# Designing a nanobody against a limonene-1,2-epoxide hydrolase domain

The target is the limonene-1,2-epoxide hydrolase catalytic domain protein from Gammaproteobacteria; the chain shown may be one domain of a longer protein. Enzymes of this family use water to open the epoxide ring of limonene epoxide. The binder is a nanobody, numbered sequentially along the chain shown. Every structure and every binding outcome below is computed by a structure prediction model, and none is measured.

Target sequence: MLVTNNEETVKRFCEAWDEMDQDTILSLMSDDAVYHNLPLGPLKGREQIAGSVEGFLKMTASTEFKILTLVADGKRVVTERVDTFAFKDGTMMEELPVLGIFEFDNNGKISSWREYWDMQDWLKRGGPVL

Starting nanobody: QVQLQESGGGLVQAGGSLRLSCAASGNTDNILNTGWYRQAPGKEREFVAGIGKSGGTVYADSVKGRFTISRDNAKNTVYLQMNSLKPEDTAVYYCAVRHLEGVVTLEQYQYWGQGTQVTVSS

Predicted complex (target, then binder):
């Protein structure tokens, strides 16, 4: 594995979200990963994460994770993004600022994914009530 | 309050084109997205195309590649360009607006136009 693999893993992960490719998204995460959208509760382990990802992608027509800044320190990767979701029923949530922090296990899989964003901003940009 | 007026419907031969307009008036500053929906006799209303405040678009699979949604912000008007029309596109077309005031009510769209008839003859 190359020394920069964590940064490449996160870039591929965001691309997989843009492609709405559930299999790739899950393959880049560890079996015991924790996925936490901070305004919501954490999801722990592959079963909970897979269920949430599957449910979200089924209702969604397109996803865009637009990376503005990426910083890595050898143990973590931090992305500053704006995210857009277009849903199959015609509603949209557009350009939500998000800061994502990624941590990795010894096999280079994402073991922690924390997503920092503002629930009120989500609503103002068209997000459904959660 | 937002008022919506559709126009541009009519009778057209299969393979032809029409352009629908949805003019919005009233409290238009907080419109989050605008969508076109259609309803054929005896069928449920179905989504056709949508455009967001930032210009993102989404289309139903049955119209992808044939229909284009666009917006003129100066006129508060959303357009639906319908090309390669088929008899199956025959329906009343409605525009609908999702407004910031309605986000907390769980209603998908708060304002609807009265509809414009599109008839595609074979």
């Amino acid at each position: 594995m190359l020394v920069t693999n964590n940064e490449e893993t996160v870039k591929r992960f965001c691309e997989a979200w843009d492609e709405m490719d559930q299999d790739t998204i899950l393959s880049l995460m560890s079996d015991d990963a924790v996925y936490h959208n901070l305004p919501l509760g954490p999801l722990k382990g592959r079963e909970q994460i897979a269920g949430s990802v599957e449910g979200f992608l089924k209702m969604t027509a397109s996803t865009e994770f637009k990376i503005l800044t990426l910083v890595a320190d050898g143990k973590r990767v931090v992305t500053e993004r704006v995210d857009t979701f277009a849903f199959k029923d015609g509603t949209m949530m557009e350009e939500l600022p998000v800061l994502g922090i990624f941590e990795f296990d010894n096999n280079g899989k994402i073991s922690s994914w924390r997503e920092y964003w503002d629930m009120q901003d989500w609503l103002k940009r068209g997000g459904p009530v959660l | 309050q937002v008022q919506l007026q559709e126009s541009g419907g009519g009778l057209v031969q299969a393979g032809g084109s029409l352009r629908l307009s949805c003019a919005a008036s009233g409290n238009t500053d907080n419109i989050l997205n605008t969508g076109w929906y259609r309803q054929a006799p005896g069928k449920e209303r179905e989504f056709v195309a949508g455009i967001g405040k930032s210009g993102g678009t989404v289309y139903a699979d049955s119209v992808k590649g044939r229909f284009t949604i666009s917006r003129d912000n100066a006129k508060n008007t959303v357009y639906l360009q319908m090309n390669s029309l088929k008899p199956e596109d025959t329906a009343v077309y409605y525009c609908a607006v999702r407004h910031l005031e309605g986000v907390v009510t769980l209603e998908q769209y708060q304002y609807w136009g009265q509809g414009t008839q599109v008839t595609v003859s074979s």

## The site and the starting interface

The nanobody faces a patch made of three parts of the target. Strands supply Ala61, Ser62, Glu64, Thr84, Ala86, Gly90, Thr91, Met92, Glu94 and Glu95. Loops add Lys88, Asp89, Gly126 and Gly127, and a helix contributes Gln120, Leu123, Lys124 and Arg125. The surface is therefore mixed: acidic around Glu94 and Glu95, basic at Lys124 and Arg125, with greasy spots at Met92 and Leu123.

In the starting model, the binder's CDR2 runs along target Glu94, with Lys53, Ser54 and Gly56 all hydrogen-bonding to it through their backbones. In CDR1, the Asn33 side chain bonds to the backbone of target Gly90. In CDR3, Arg98 reaches Thr91 and Gly126, while Leu100 and Val103 rest on Lys124 and Leu123. Framework residues Tyr37 and Phe47 meet the Asp89–Gly90 turn. This starting nanobody is the first reference.

## G56K

This change is in CDR2, where binder Gly56 has no side chain and meets the target only through a backbone hydrogen bond to Glu94.

The design outperforms the reference in silico and becomes the new reference. Lys56 now hydrogen-bonds to target Ser62 and lies against Thr84, and neighboring Ser54 gains a side-chain hydrogen bond to Glu94. A likely reason is that a long, polar side chain reaches target residues that glycine cannot.

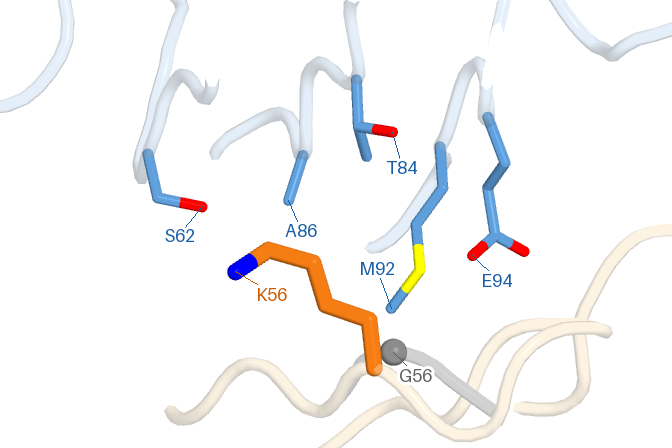
Close-up of G56K, with the old residue in gray, the new side chain in orange and target residues Ser62, Thr84, Ala86, Met92 and Glu94 in blue. Here and below, any dashes link polar atoms that lie close in one sampled model; a bond that most other predictions lack is treated as absent in the text.

## G50W with L100E

Gly50, in CDR2, only grazes target Met92. Leu100, in CDR3, lies against target Lys124. The first change adds a large aromatic ring, and the second puts an acid beside a basic residue.

Computed binding goes down by a wide margin, so the reference stands. The model does not settle on a reliable placement for either new side chain, which leaves their contacts unknown. Tryptophan's bulk may be hard to fit where glycine sat, but the two changes are not separated here. The potential charge pairing with Lys124 does not, in any case, rescue the design.

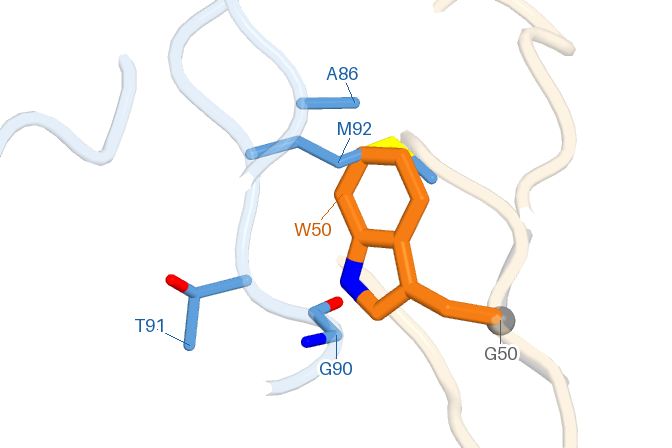
Close-up of G50W, with the variant laid onto the earlier design's pose near target Ala86, Gly90, Thr91 and Met92.

## L100M

Here the CDR3 position facing Lys124 changes alone, from leucine to another greasy side chain that is longer and more flexible.

The calculation barely distinguishes this design from the reference, which is kept. Met100 holds no lasting contact with the target, so the leucine's touch on Lys124 is lost at no visible cost. That contact probably contributes little by itself.

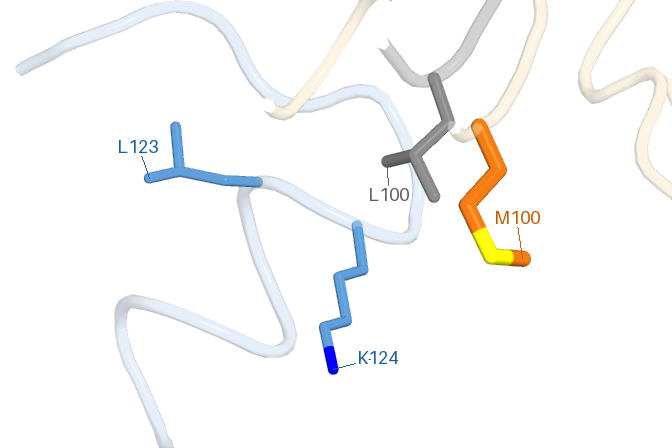
Close-up of L100M, beside target Leu123 and Lys124.

## L32R with Y109Q

Leu32, in CDR1, skims target Glu94, Lys124, Arg125 and Gly126. Tyr109, late in CDR3, lays its ring against target Thr91. The changes bring a positive charge to the first position and remove an aromatic ring from the second.

Predicted binding is essentially level with the reference, which is retained. The Arg32 side chain hydrogen-bonds to the backbone of Lys124 and lies along Arg125, while Gln109 has no stable contact. Elsewhere, Asn33 gains Met92, Val58 gains Ala86 and Leu106 gains Gln120. Against that, Lys56 loses its bond to Ser62, Val103 its contact with Leu123, and Gln108 its bond to Asp89. Gains and losses may simply offset each other.

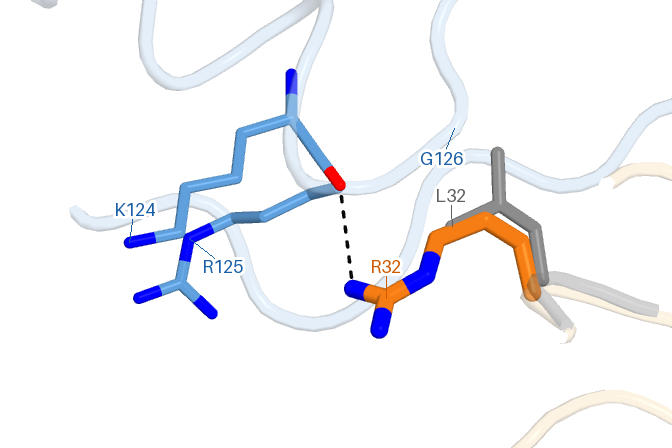
Close-up of L32R, near target Lys124, Arg125 and Gly126.

## R98I

Arg98 sits at the start of CDR3. It lies against target Thr91 and Gly126, and its side chain hydrogen-bonds to the backbone of Gly126. Isoleucine is shorter, uncharged and greasy.

The calculation disfavors this design, and the reference stays. The new side chain has no dependable modelled position. Isoleucine cannot form a side-chain hydrogen bond, which plausibly explains at least part of the drop.

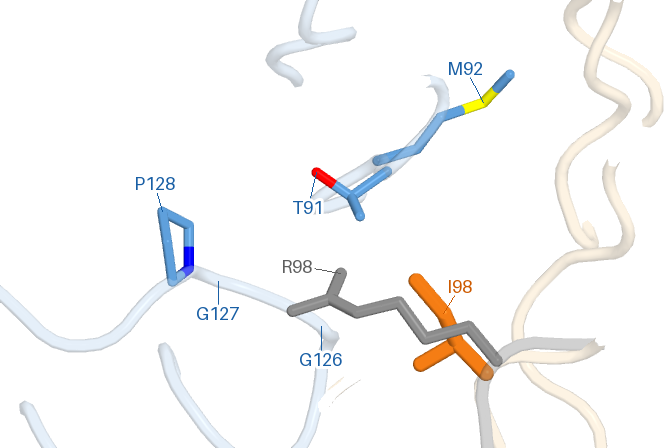
Close-up of R98I, with target Thr91, Met92, Gly126, Gly127 and Pro128.

## S54R

Ser54, in CDR2, bonds to target Glu94 through both its backbone and its side chain. The change replaces a small polar residue with a long, positively charged one.

This design is favored by the calculation and becomes the reference. Arg54 keeps the backbone bond and spreads over Glu94, Glu95 and Arg125. Gly55 also gains a backbone bond to Glu94, and Asn33 and Lys56 both reach Met92, although Val58 leaves Met92 and Val103 leaves Leu123. Positive charge beside two glutamates is the likely benefit, apparently outweighing the nearness of like-charged Arg125.

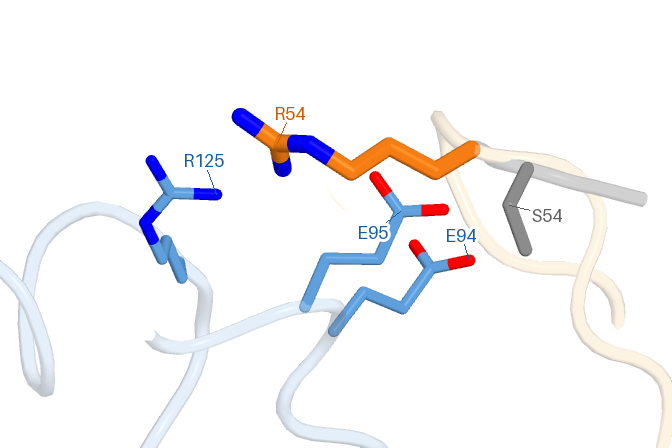
Close-up of S54R, with target Glu94, Glu95 and Arg125.

## G52S with R54H

Both changes are in CDR2. Gly52 just brushes target Met92 and Glu94, while Arg54 covers Glu94, Glu95 and Arg125. Serine adds a small polar group at 52; histidine is shorter than arginine and carries less positive charge.

The pair underperforms in silico, leaving the reference in place. Ser52 touches Met92 and bonds to Glu94, and His54 bonds to Glu94 through its side chain. Yet residues 53 to 56 all lose their backbone bonds to Glu94, and His54 no longer reaches Glu95. Val58 gains Met92 and Arg98 gains a bond to the backbone of Gly127. Losing the backbone bonds probably matters more than these gains, but neither change can be blamed alone.

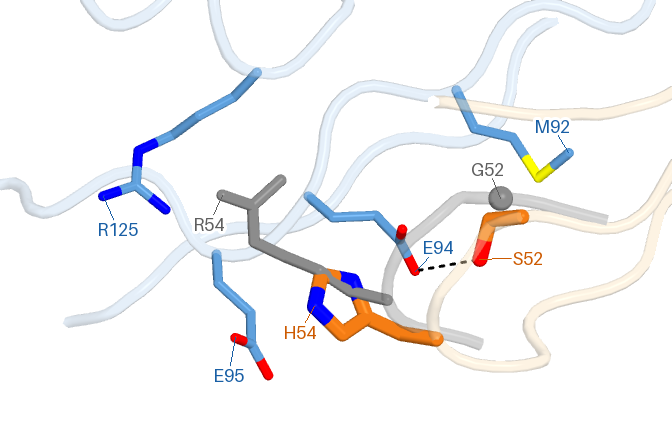
Close-up of R54H and G52S, with target Met92, Glu94, Glu95 and Arg125.

## L32M with R54H

The same histidine change is now paired with one in CDR1, where Leu32 lightly touches target Glu94, Lys124 and Gly126. Arg54 again starts from its contacts with Glu94, Glu95 and Arg125.

Computed binding falls sharply, and the reference is unchanged. Met32 settles on Arg125. His54 keeps its backbone bond to Glu94 and still touches both glutamates, but gives up Arg125. Gly55 loses its backbone bond to Glu94, and Arg98 leaves Thr91. Histidine's weaker positive charge may contribute, though the contacts do not account for so large a drop.

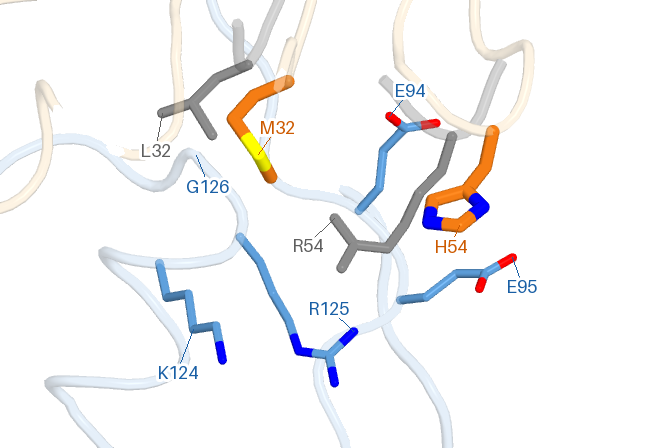
Close-up of R54H and L32M, with target Glu94, Glu95, Lys124, Arg125 and Gly126.

## R54K with L100V

At 54, one positive side chain replaces another, in the same setting of Glu94, Glu95 and Arg125. At 100, in CDR3, the leucine against target Lys124 becomes the shorter valine.

The reference survives, as this design scores lower in the model. Lys54 keeps the backbone bond to Glu94 and forms a salt bridge with Glu95, but no longer lies against Arg125. Val100 has no stable contact, while Val103 regains Leu123. The contacts do not explain the result: the salt bridge looks helpful, and L100M lost the same Lys124 contact without penalty.

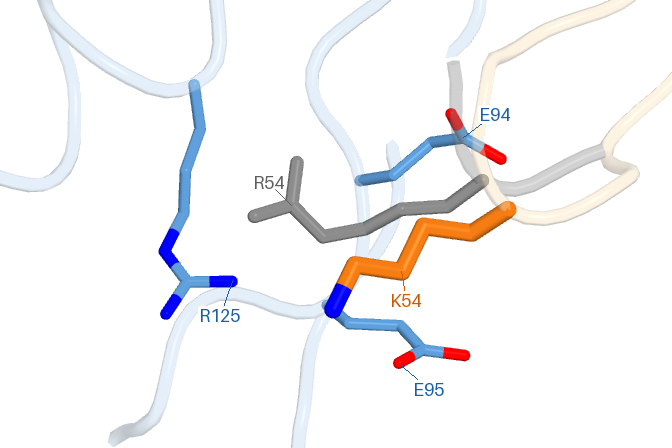
Close-up of R54K, with target Glu94, Glu95 and Arg125.

## V104D with L106T

Both residues are in CDR3. Val104 merely grazes target Val129, and Leu106 has no lasting contact. Each change replaces a greasy side chain with a polar one, and aspartate also adds a negative charge.

In silico, the design outperforms the reference and takes its place. Neither new residue makes a firm contact: Asp104 still only grazes Val129, and Thr106 has none. Nearby, Arg98 gains a bond to the backbone of Gly127 and Val103 returns to Leu123. Polar side chains may suit positions that are not packed against the target, but the shares of the two changes are unknown.

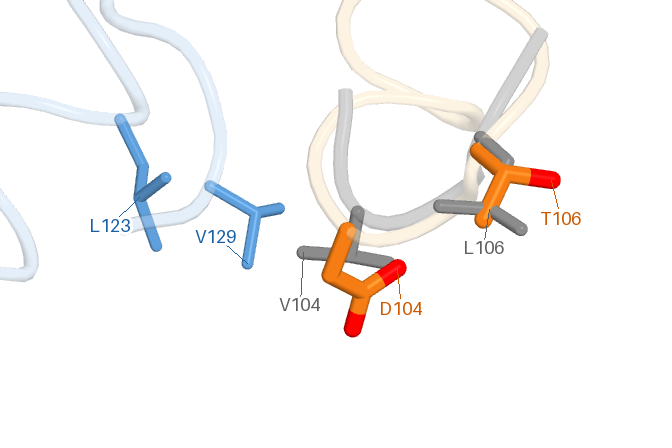
Close-up of V104D and L106T, with target Leu123 and Val129.

## N33F with R98Y

Asn33, in CDR1, bonds through its side chain to the backbone of target Gly90 and touches Met92. Arg98, in CDR3, bonds to the backbones of Gly126 and Gly127. Both positions receive aromatic rings.

The calculation strongly disfavors the pair, so the reference remains. No trustworthy placement emerges for either ring. Phenylalanine cannot replace asparagine's side-chain hydrogen bond, a plausible part of the loss, but the effects of the two changes remain tangled.

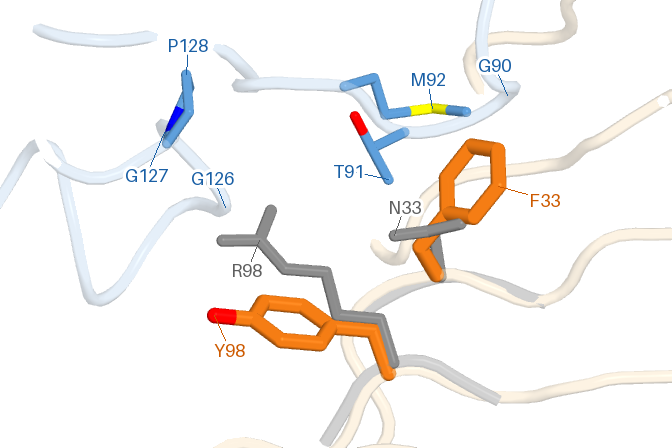
Close-up of R98Y and N33F, with the variant laid onto the earlier design's pose near target Gly90, Thr91, Met92, Gly126, Gly127 and Pro128.

## R98T

Arg98 now changes alone, again starting from its bonds to the backbones of Gly126 and Gly127. Threonine is polar but much shorter.

Predicted binding drops heavily, and the reference is kept. Thr98 only brushes Thr91. Asn33 swaps its packing on Met92 for a bond to that residue's backbone, and Tyr109 loses its bond to the backbone of Gly90. Threonine can hydrogen-bond, so its short reach is the likelier problem.

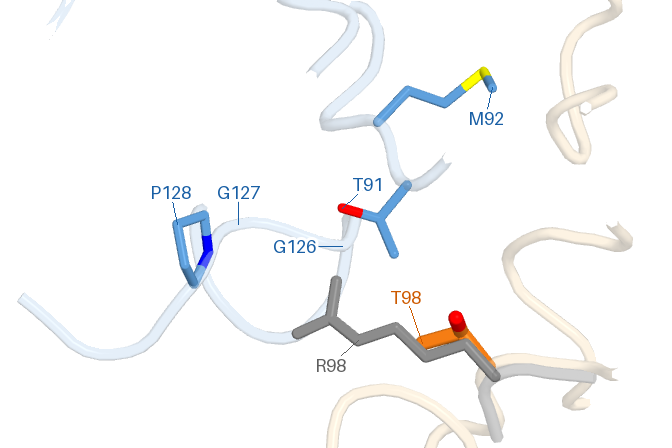
Close-up of R98T, with target Thr91, Met92, Gly126, Gly127 and Pro128.

## G55P

Gly55, in CDR2, contributes a backbone hydrogen bond to target Glu94. Proline replaces the most flexible residue with the most rigid.

The design is disfavored, and the reference holds. Pro55 makes no lasting contact. Next to it, Lys56 loses both its backbone bond to Glu94 and its packing on Thr84, and Arg54 moves away from Arg125. Proline's rigid ring is poorly suited to this backbone-bonded stretch, which probably explains the decline.

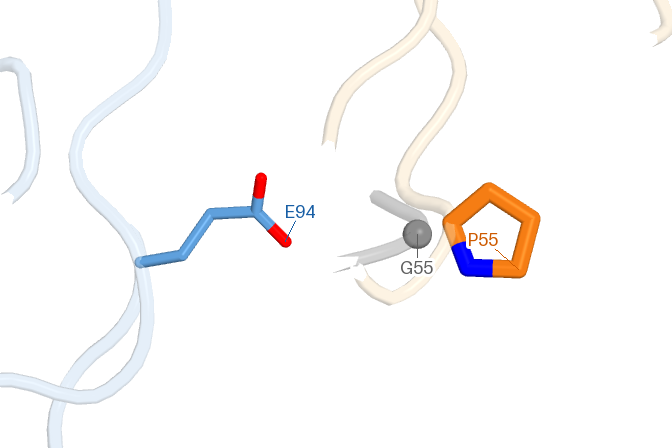
Close-up of G55P, with target Glu94.

## K56R

Lys56 now bonds to target Ser62, touches Thr84, Ala86, Met92 and Glu94, and keeps a backbone bond to Glu94. Arginine preserves the positive charge but has a larger head group.

Computed binding goes down steeply, and the reference stands. Arg56 retains Ser62, Thr84 and Met92 and adds a salt bridge with Glu64. It loses Ala86 and both forms of contact with Glu94, while Gly55 also loses its backbone bond there. Since charge is unchanged, arginine's larger size may be what disturbs the fit.

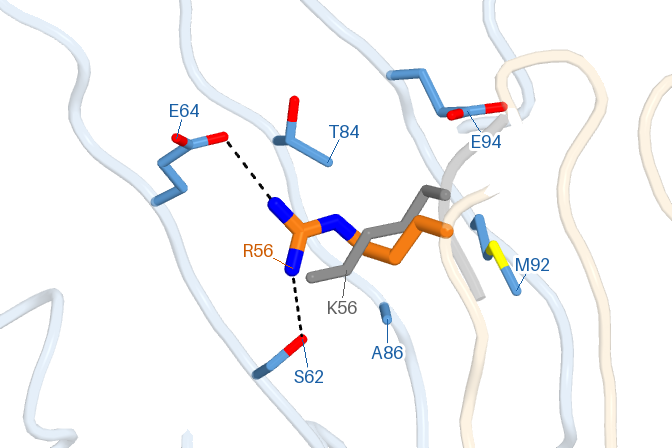
Close-up of K56R, with target Ser62, Glu64, Thr84, Ala86, Met92 and Glu94.

## T57I with H99A

Neither Thr57, in CDR2, nor His99, in CDR3, has a stable target contact. The changes make the first residue greasier and the second smaller.

This design improves on the reference in the calculation and replaces it. Neither new residue touches the target. Around them, Leu32 settles on Arg125 and Thr106 reaches Leu123 and Lys124, whereas Val58 leaves Gly90, Arg98 loses its Gly127 bond and Val103 leaves Leu123. The contacts do not show why the pair helps, or which change matters.

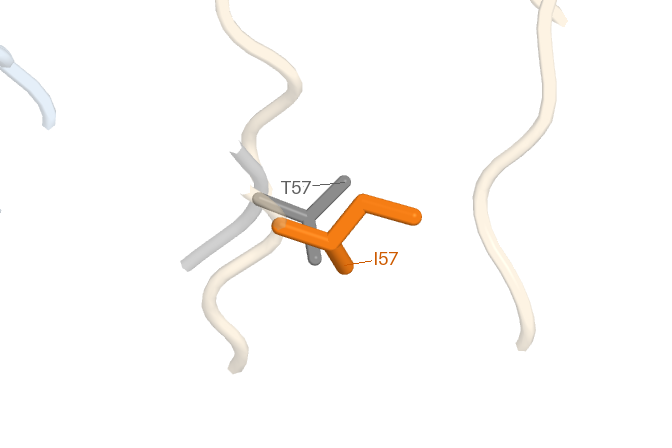
Close-up of T57I, which has no target residue close enough to be drawn.

## K53R with V103P

Lys53, in CDR2, bonds to target Glu94 through its backbone. Val103, in CDR3, only skims Lys124. One change keeps the positive charge; the other introduces a rigid proline.

The pair falls far below the reference in silico and is not carried forward. Arg53 keeps the backbone bond and Pro103 has no lasting contact, but Arg54 leaves Arg125 and Lys56 leaves Thr84. Proline's rigidity may disturb CDR3, though nothing here separates it from K53R.

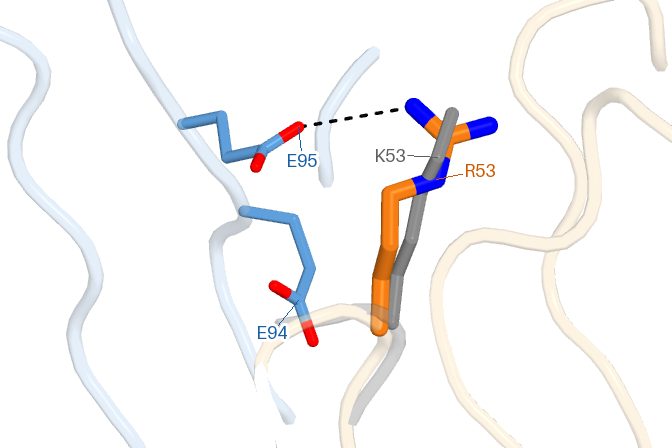
Close-up of K53R, with the old binder laid onto the new pose near target Glu94 and Glu95.

## The best design

The best design overall is the one carrying G56K, S54R, V104D, L106T, T57I and H99A. Its computed binding is far above that of the starting nanobody.

Final nanobody: QVQLQESGGGLVQAGGSLRLSCAASGNTDNILNTGWYRQAPGKEREFVAGIGKRGKIVYADSVKGRFTISRDNAKNTVYLQMNSLKPEDTAVYYCAVRALEGVDTTEQYQYWGQGTQVTVSS

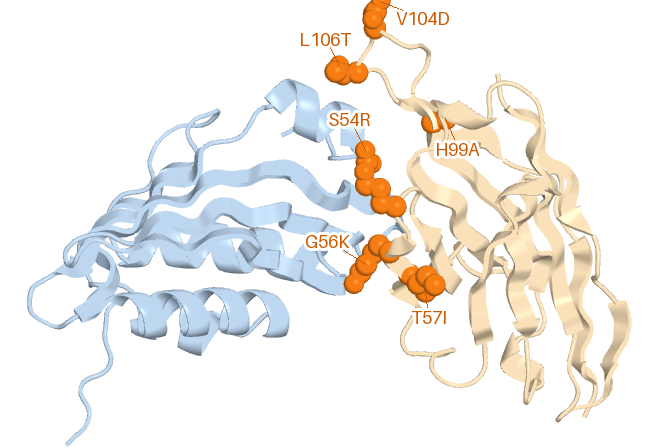
The whole final complex, with the target in pale blue, the binder in pale orange and the side chains that differ from the start as orange spheres.

## What this target wants from a binder

The predictions favor a CDR2 that follows target Glu94 with its backbone and carries positive charge. Lysine at 56 is the best-supported choice: it beats glycine, and arginine in its place is much worse despite a new salt bridge. Arginine at 54 beats serine; histidine and lysine there appear only in weaker pairs, so their own effects are uncertain. Position 55 favors glycine over proline.

In CDR3, position 98 favors arginine, since isoleucine and threonine each lower computed binding alone. Its exact contacts shift between models, however, and the best design lacks its side-chain bond to the glycine loop. At 100, leucine and methionine are equivalent; glutamate and valine were tried only in losing pairs. Asparagine at 33 is worth keeping for its polar side chain and its contact with Met92, though its one replacement came alongside a change at 98.

Residues away from the main contacts still matter. Asp104 with Thr106, and Ile57 with Ala99, are each favored as pairs, with the individual contributions unresolved. The predictions advise against proline at 55, short side chains at 98, and the assumption that an added salt bridge will pay for disturbed packing.